The target is a DUF732 domain-containing protein from an unclassified Mycobacterium, and the sequence shown may be one domain of it. The site is a mostly helical surface, and the binder is an 88-residue minibinder.

Target sequence: MQALTKQGITFTNLSDQTVVNAGHGVCQDWANGATLAQTLSDVQGALGLSDHNSGYFIGAATQSYCPQYVSKATQS

Starting binder: VNLFGPLGAYWQEMAKKLSDETTVSHASGYLAGVFNVLVEVNGYSEDEAERVLYEEVEKSKNEKVKKRIREAVPSIRAAVLEMIAANN

In silico complex, binder last:
């Protein structure tokens, strides 16, 4: 239960629906040409995560839902 | 109104100030999240997932940050695998 308190995903794993909605938001941002910082801002605003844990969520969502965009985050 | 960024102008100003430290922290988290999904969802072996992380790092055009992130890949792998083991 508390083993994952360092991972923002655990704190934001309120429901699968909430996570899925935020994950689609990440992919939508990538499709719209969002910068790294804009995507970070959206995730932090939606989920209240640190810089590291927001990155963690963004990476997981991108690989899960829109893996074609994984390289866009590293090229910014 | 943007659901994920109701204070979009505020966060855009923050983005202009993105520092090397913030970029490294965010990128490290990003790669950790990718690694986790590769192993737990996509069925990649740990070595295959690590190889993907190195490939993604090498695509970065930020040479200063790239070196720091490349050096962090083994630590990212270890941290994520420990987390996966704790959850199983």
């Amino acid at each position: 239960m508390q083993a994952l308190t360092k991972q923002g995903i655990t704190f934001t794993n309120l429901s699968d629906q909430t996570v899925v909605n935020a994950g689609h938001g990440v992919c939508q941002d990538w499709a719209n040409g969002a910068t790294l910082a804009q995507t970070l801002s959206d995730v932090q605003g939606a989920l209240g995560l640190s810089d590291h844990n927001s990155g963690y969520f963004i990476g997981a969502a991108t690989q899960s839902y829109c893996p074609q965009y994984v390289s866009k985050a590293t090229q910014s | 109104v943007n659901l994920f960024g109701p204070l979009g102008a505020y966060w855009q100003e923050m983005a202009k100030k993105l520092s090397d430290e913030t970029t490294v922290s965010h990128a490290s988290g990003y790669l950790a999240g990718v690694f986790n999904v590769l192993v737990e969802v996509n069925g990649y072996s740990e070595d295959e997932a690590e190889r993907v992380l190195y490939e993604e790092v090498e695509k970065s055009k930020n040479e200063k940050v790239k070196k720091r992130i490349r050096e962090a890949v083994p630590s990212i792998r270890a941290a994520v695998l420990e987390m996966i083991a704790a959850n199983n």

None of these binders has been made or tested; all structures and binding effects are predicted. Each mutant is built on and compared with the parent sequence, the best design up to that point. Mutations always refer to the binder.

## Mutant 1: E56L/K59F

In the binder's second helix, E56 and K59 both hydrogen-bond to target S71, and E56 also contacts target V70 and T74. With E56L/K59F in place, the binder is predicted to roughly match the parent sequence, which is kept. Both new side chains rest against S71, so nonpolar packing may offset the lost hydrogen bonds.

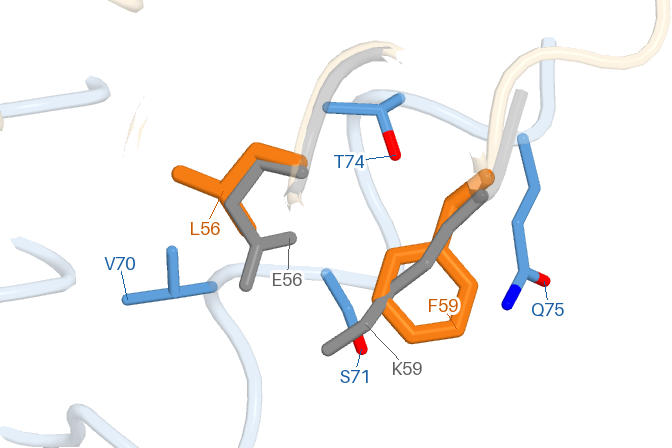
E56L/K59F beside target V70, S71, T74 and Q75, with old side chains gray, new ones orange and target residues blue. These views use one predicted model apiece and draw its polar contacts as dashes; the text counts only contacts that most of the models share.

## Mutant 2: W11G

W11G removes a large loop side chain that lies against target S41. In predicted binding, this mutant outperforms the parent sequence and replaces it. G11 only grazes target Q38, but binder F4 gains contact with target V26 and V43, and binder Y10 with S41. Removing the bulky ring probably lets the surrounding loop settle closer.

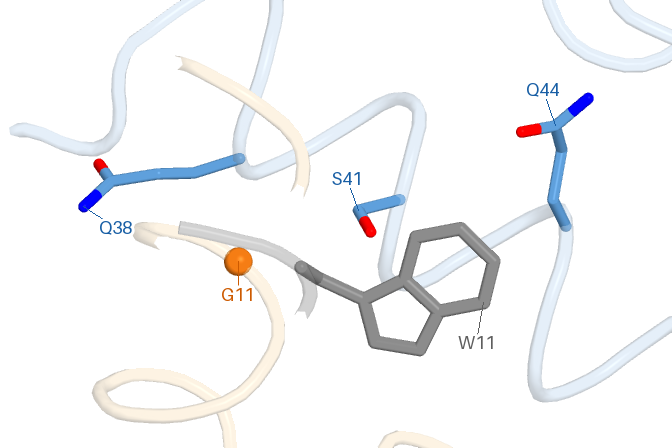
W11G with target Q38, S41 and Q44.

## Mutant 3: A27L

A27L enlarges a residue in the binder's first helix that has no steady target contact. The modelled interaction benefits, and the mutation is carried forward. L27 reaches target L36 and A73, and binder L18 also meets L36, though Y10 leaves target S41. A longer nonpolar side chain seems to fill space that alanine leaves empty.

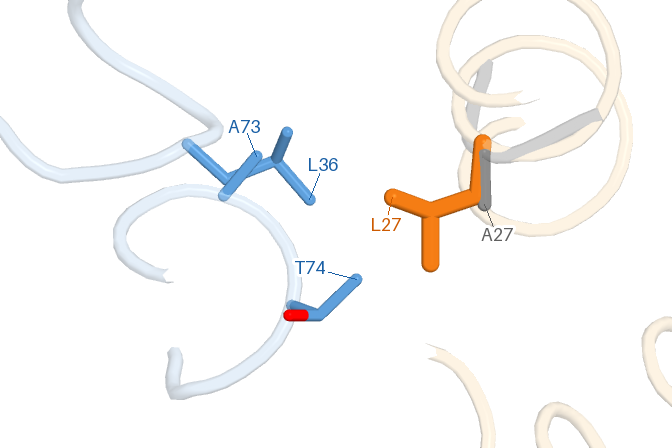
A27L with target L36, A73 and T74.

## Mutant 4: G8S/Y30H

Binder G8 skims target D42, while Y30 lies across target G55, I58, G59 and A73 and hydrogen-bonds to the backbone of V70. Introducing G8S/Y30H severely compromises predicted affinity, so the parent sequence stays. S8 has no steady contact, and H30 keeps most of tyrosine's partners but loses I58. Binder F4 also loses target A22 and D29. A smaller, more polar ring may suit this nonpolar patch poorly, although neither mutation is tried alone.

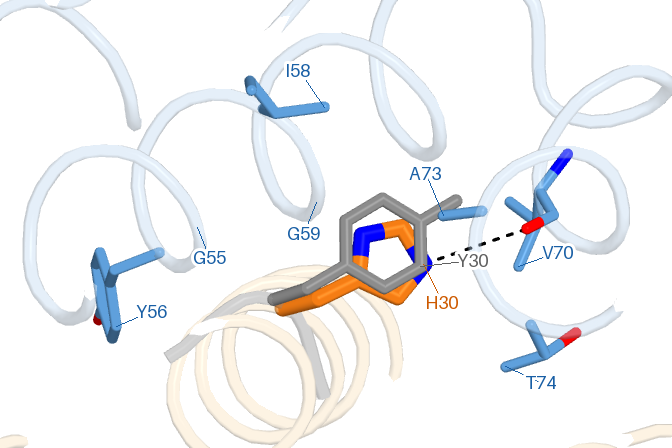
Y30H with target G55, I58, G59, V70 and A73.

## Mutant 5: N36H/S60I

N36, in the binder's first helix, touches target Q7 and hydrogen-bonds to target Y56; binder loop residue S60 hardly reaches target T74. Carrying N36H/S60I, the binder is predicted to outperform the parent sequence, and both mutations are kept. H36 preserves the bond and packing with Y56, while I60 lies against T74 and forms a backbone hydrogen bond with it. The firmer loop contact may help, but the two contributions cannot be separated.

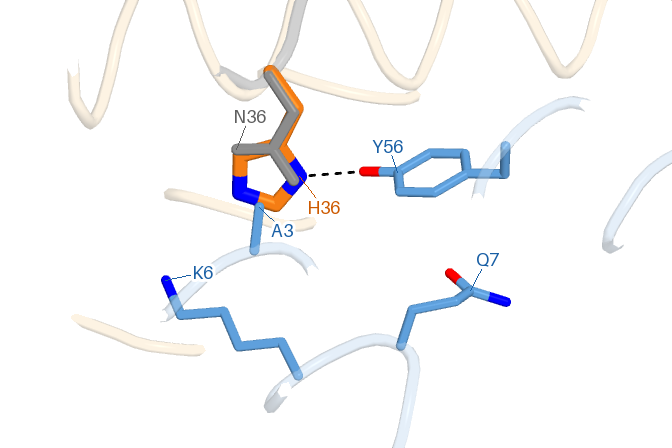
N36H with target A3, K6, Q7 and Y56.

## Mutant 6: V1S/H26V

Binder V1 has no steady contact, whereas H26, in the first helix, sits against target L36, L40 and G55 and hydrogen-bonds to the backbones of D51 and G55. V1S/H26V improves predicted affinity and becomes the parent sequence. S1 just brushes target Q28; V26 gives up the hydrogen bonds and nestles against L36, L40 and D51. A compact nonpolar residue plausibly suits the two leucines, though S1 may also contribute.

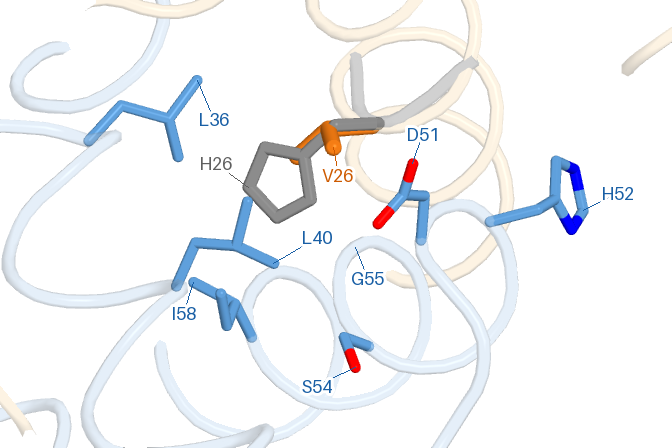
H26V with target L36, L40, D51 and G55.

## Mutant 7: K59N/I60T

Binder K59 hydrogen-bonds to target S71 and touches Q75, and binder I60 rests on target T74. With K59N/I60T in place, predicted binding is about level with the parent sequence, which stays. N59 keeps the S71 bond, but T60 scarcely reaches T74. New packing elsewhere, including binder V34 on target V70, may compensate.

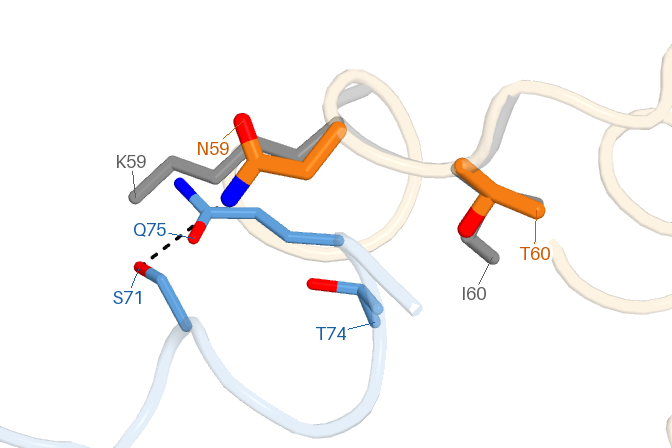
K59N/I60T with target S71, T74 and Q75.

## Mutant 8: M14H/G33L

Binder loop residue M14 has no steady contact, and G33, in the first helix, lightly touches target Y56, G59 and A60. M14H/G33L is predicted to fall far below the parent sequence and is dropped. H14 remains out of contact. L33 presses on those three target residues and Q63, but the backbone hydrogen bonds from binder G29 and Y30 to target Y56 and G55 disappear. Leucine may wedge the helices apart, although it is not tried alone.

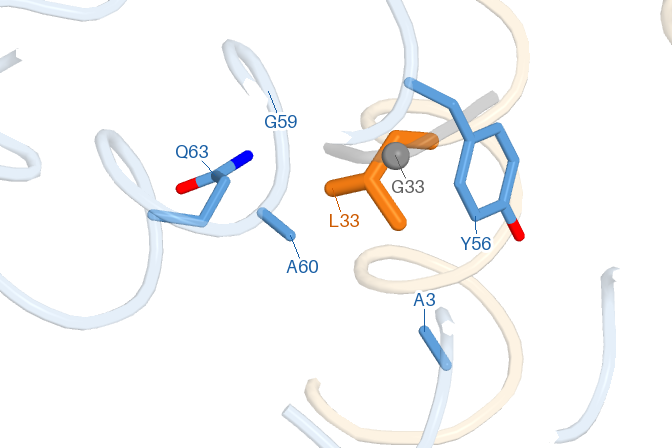
G33L with target Y56, G59, A60 and Q63.

## Mutant 9: Y10R/Y30F

Binder loop residue Y10 contacts target A34, Q38 and D42, and Y30 covers the patch around target I58. With Y10R/Y30F, the modelled interaction is essentially unaffected, and the parent sequence stands. R10 loses steady contact. F30 keeps I58 and replaces the hydrogen bond to target V70 with packing, suggesting that the ring matters more than its hydroxyl.

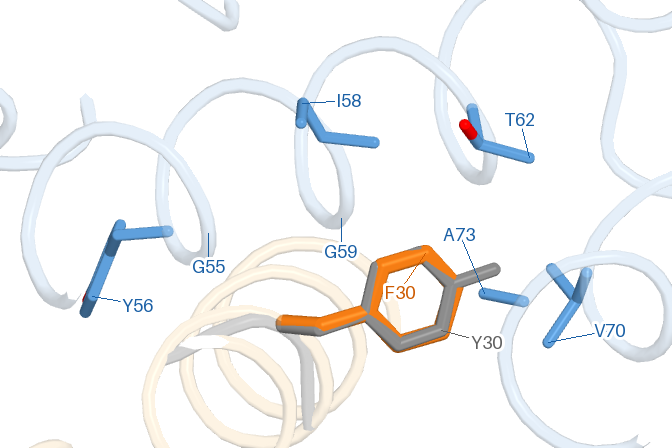
Y30F with target G55, I58, G59, V70 and A73.

## Mutant 10: F4T/G8N

In the binder's opening loop, F4 contacts target A22, G25, V26, D29, D42 and V43, and G8 skims D42. Introducing F4T/G8N roughly conserves predicted affinity, and the parent sequence is retained. Neither new residue holds a steady contact. The contacts do not explain why losing so much packing costs so little.

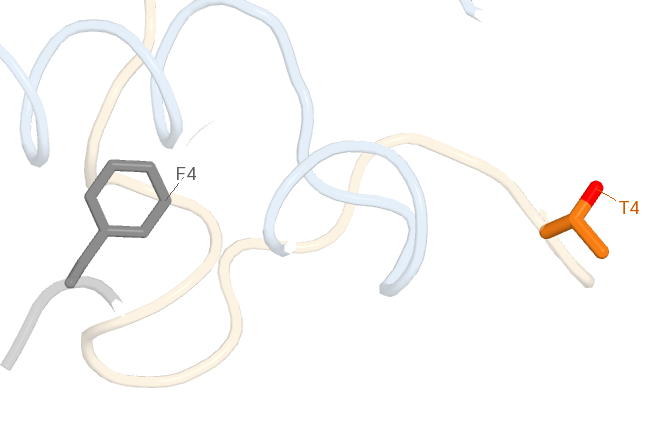
F4T, with the old binder overlaid on the new pose and no target residue near enough to draw.

## Mutant 11: L27M/E40R

In the binder's first helix, L27 touches target L36 and A73, and E40 forms a salt bridge with target K6. The binder carrying L27M/E40R is predicted to match the parent sequence, which stays. M27 shifts to target T74, and R40 loses the salt bridge. Methionine may be an adequate nonpolar substitute, and the charge pair appears dispensable.

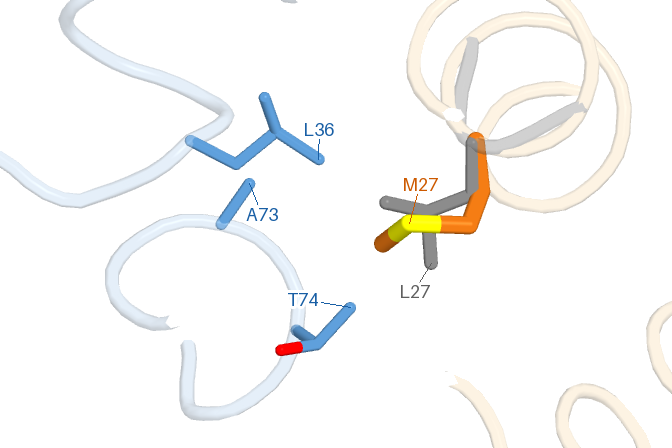
L27M with target L36, A73 and T74.

## Mutant 12: L3V/E56F

Binder L3 lies against target H24 and G25, while E56 touches target V70 and hydrogen-bonds to S71 and T74. L3V/E56F leaves predicted affinity about as it is, and neither mutation is kept. V3 contacts target N21, G25 and Q28, and F56 spreads over target V70, S71, A73 and T74. Broader packing may balance the lost hydrogen bonds.

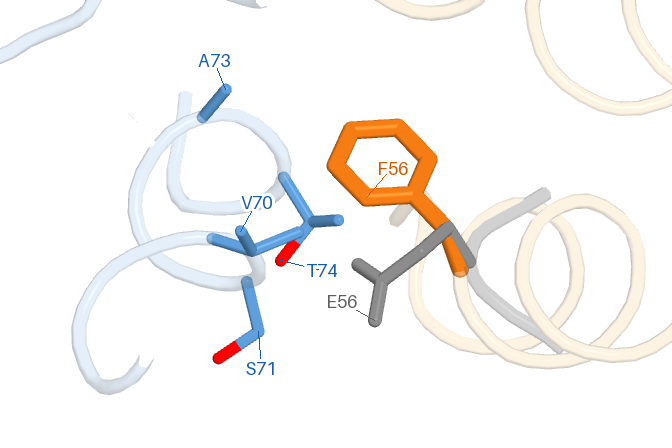
E56F with target V70, S71, A73 and T74.

## Mutant 13: G8H/L38T

Binder G8 grazes target D42, and L38, in the first helix, leans on target Q63. With G8H/L38T in place, the binder is expected to match the parent sequence, which is kept. H8 hydrogen-bonds to target D29, while T38 nearly loses Q63. The changes may cancel, or both may matter little.

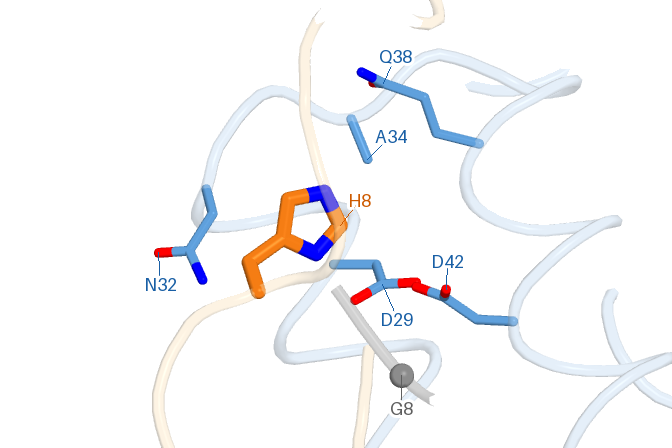
G8H near target D29, Q38 and D42, with the old binder overlaid on the new pose.

## Mutant 14: K59T

K59T shortens the side chain that contacts target S71 and Q75. Its predicted standing is level with the parent sequence, so it is not adopted. T59 hydrogen-bonds to target T74 as binder E56 loses its own bond there, apparently an even exchange.

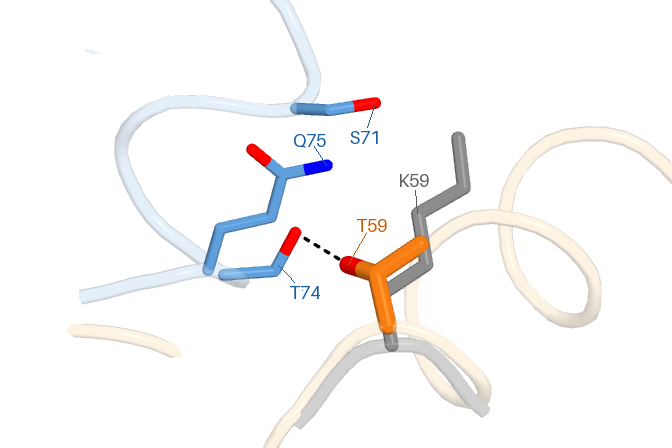
K59T with target S71, T74 and Q75.

## Mutant 15: L7F

L7F replaces a loop leucine that rests on target G45. The computed interaction is largely unaffected, and the parent sequence stays. F7 also rests on G45, so the larger ring seems to find no extra surface.

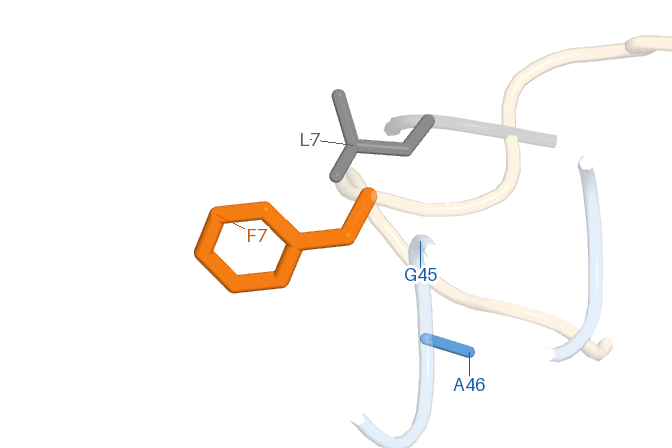
L7F with target G45 and A46.

## Mutant 16: N88E

The binder's terminal N88 hydrogen-bonds to target K6. Introducing N88E conserves predicted affinity, leaving the parent sequence in place. E88 makes no steady contact despite its complementary charge, perhaps because the chain end is too mobile to hold a salt bridge.

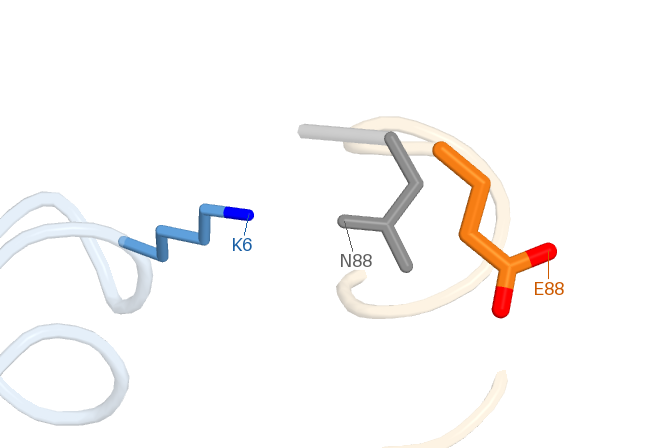
N88E with target K6.

## Mutant 17: A9P

Binder loop residue A9 only brushes target D42. Carrying A9P, the binder is predicted to bind about as well as the parent sequence, which stays. P9 has no steady contact, and the loop appears to tolerate its more restricted backbone.

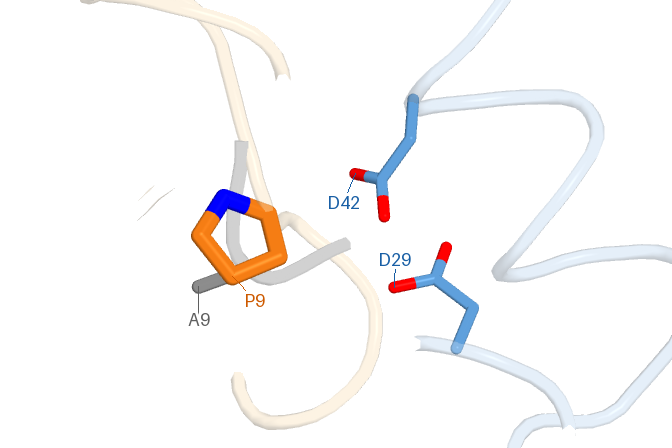
A9P with target D29 and D42.

## Mutant 18: K16R

Binder loop residue K16 makes marginal contact with target A37. K16R leaves predicted affinity much as it is and is not kept. R16 hydrogen-bonds to target Q44, but such a bond may gain little over bonding with water.

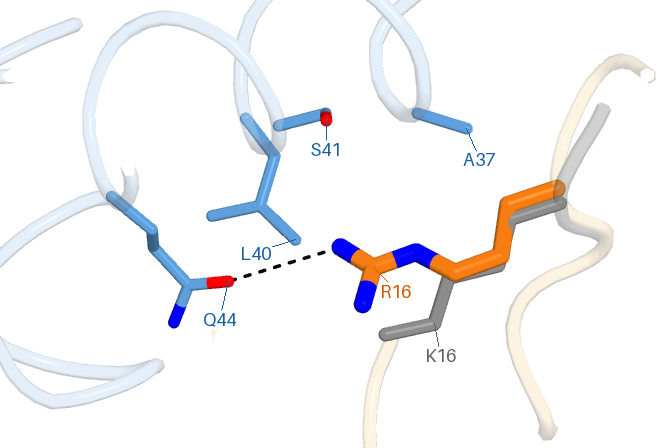
K16R with target A37, L40, S41 and Q44.

## Mutant 19: A9R/M14H

Binder A9 grazes target D42, and binder M14 has no steady partner. With A9R/M14H in place, predicted binding roughly matches the parent sequence, which is retained. R9 still only grazes D42, and H14 stays out of contact. Tolerance of M14H here points to G33L as the likelier cause of the loss in mutant 8.

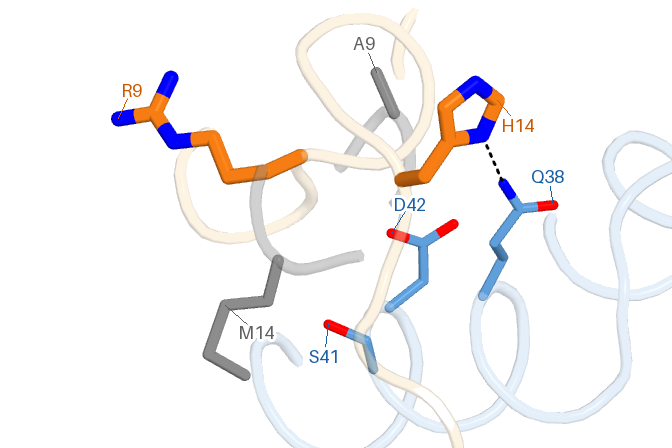
A9R/M14H with target Q38, S41 and D42.

## What the predictions favor

The best design is mutant 6, which carries V1S/W11G/H26V/A27L/N36H/S60I. It is predicted to bind far better than the starting binder, with a confidently modelled interface.

Final binder: SNLFGPLGAYGQEMAKKLSDETTVSVLSGYLAGVFHVLVEVNGYSEDEAERVLYEEVEKIKNEKVKKRIREAVPSIRAAVLEMIAANN

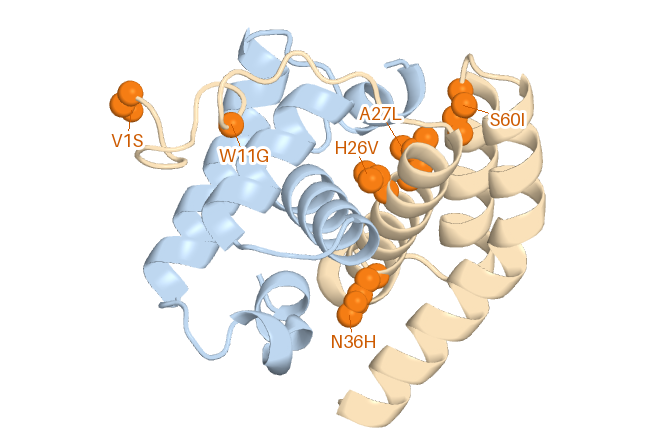
The final complex, with the target pale blue, the binder pale orange and side chains that differ from the start as orange spheres.

The predictions favor a binder whose first helix lies close against the target from G55 to Q63. That fit appears to call for glycine at binder position 33 and tyrosine or phenylalanine at 30, reaching target I58. Binder position 27 favors a nonpolar side chain longer than alanine, and loop position 11 favors glycine over tryptophan. Binder V26 against target L36 and L40, H36 against target Y56, and I60 against target T74 all belong to favored pairs of mutations, so their individual worth is unresolved.

The changes to avoid, each inferred from a paired mutant, are bulk at binder position 33 and a smaller, polar ring at 30. Binder positions 56 and 59 accept polar or nonpolar residues, and much of the opening loop tolerates substitution. New hydrogen bonds at these edges bring no clear predicted gain; the models instead favor snug nonpolar packing that keeps the central helices close.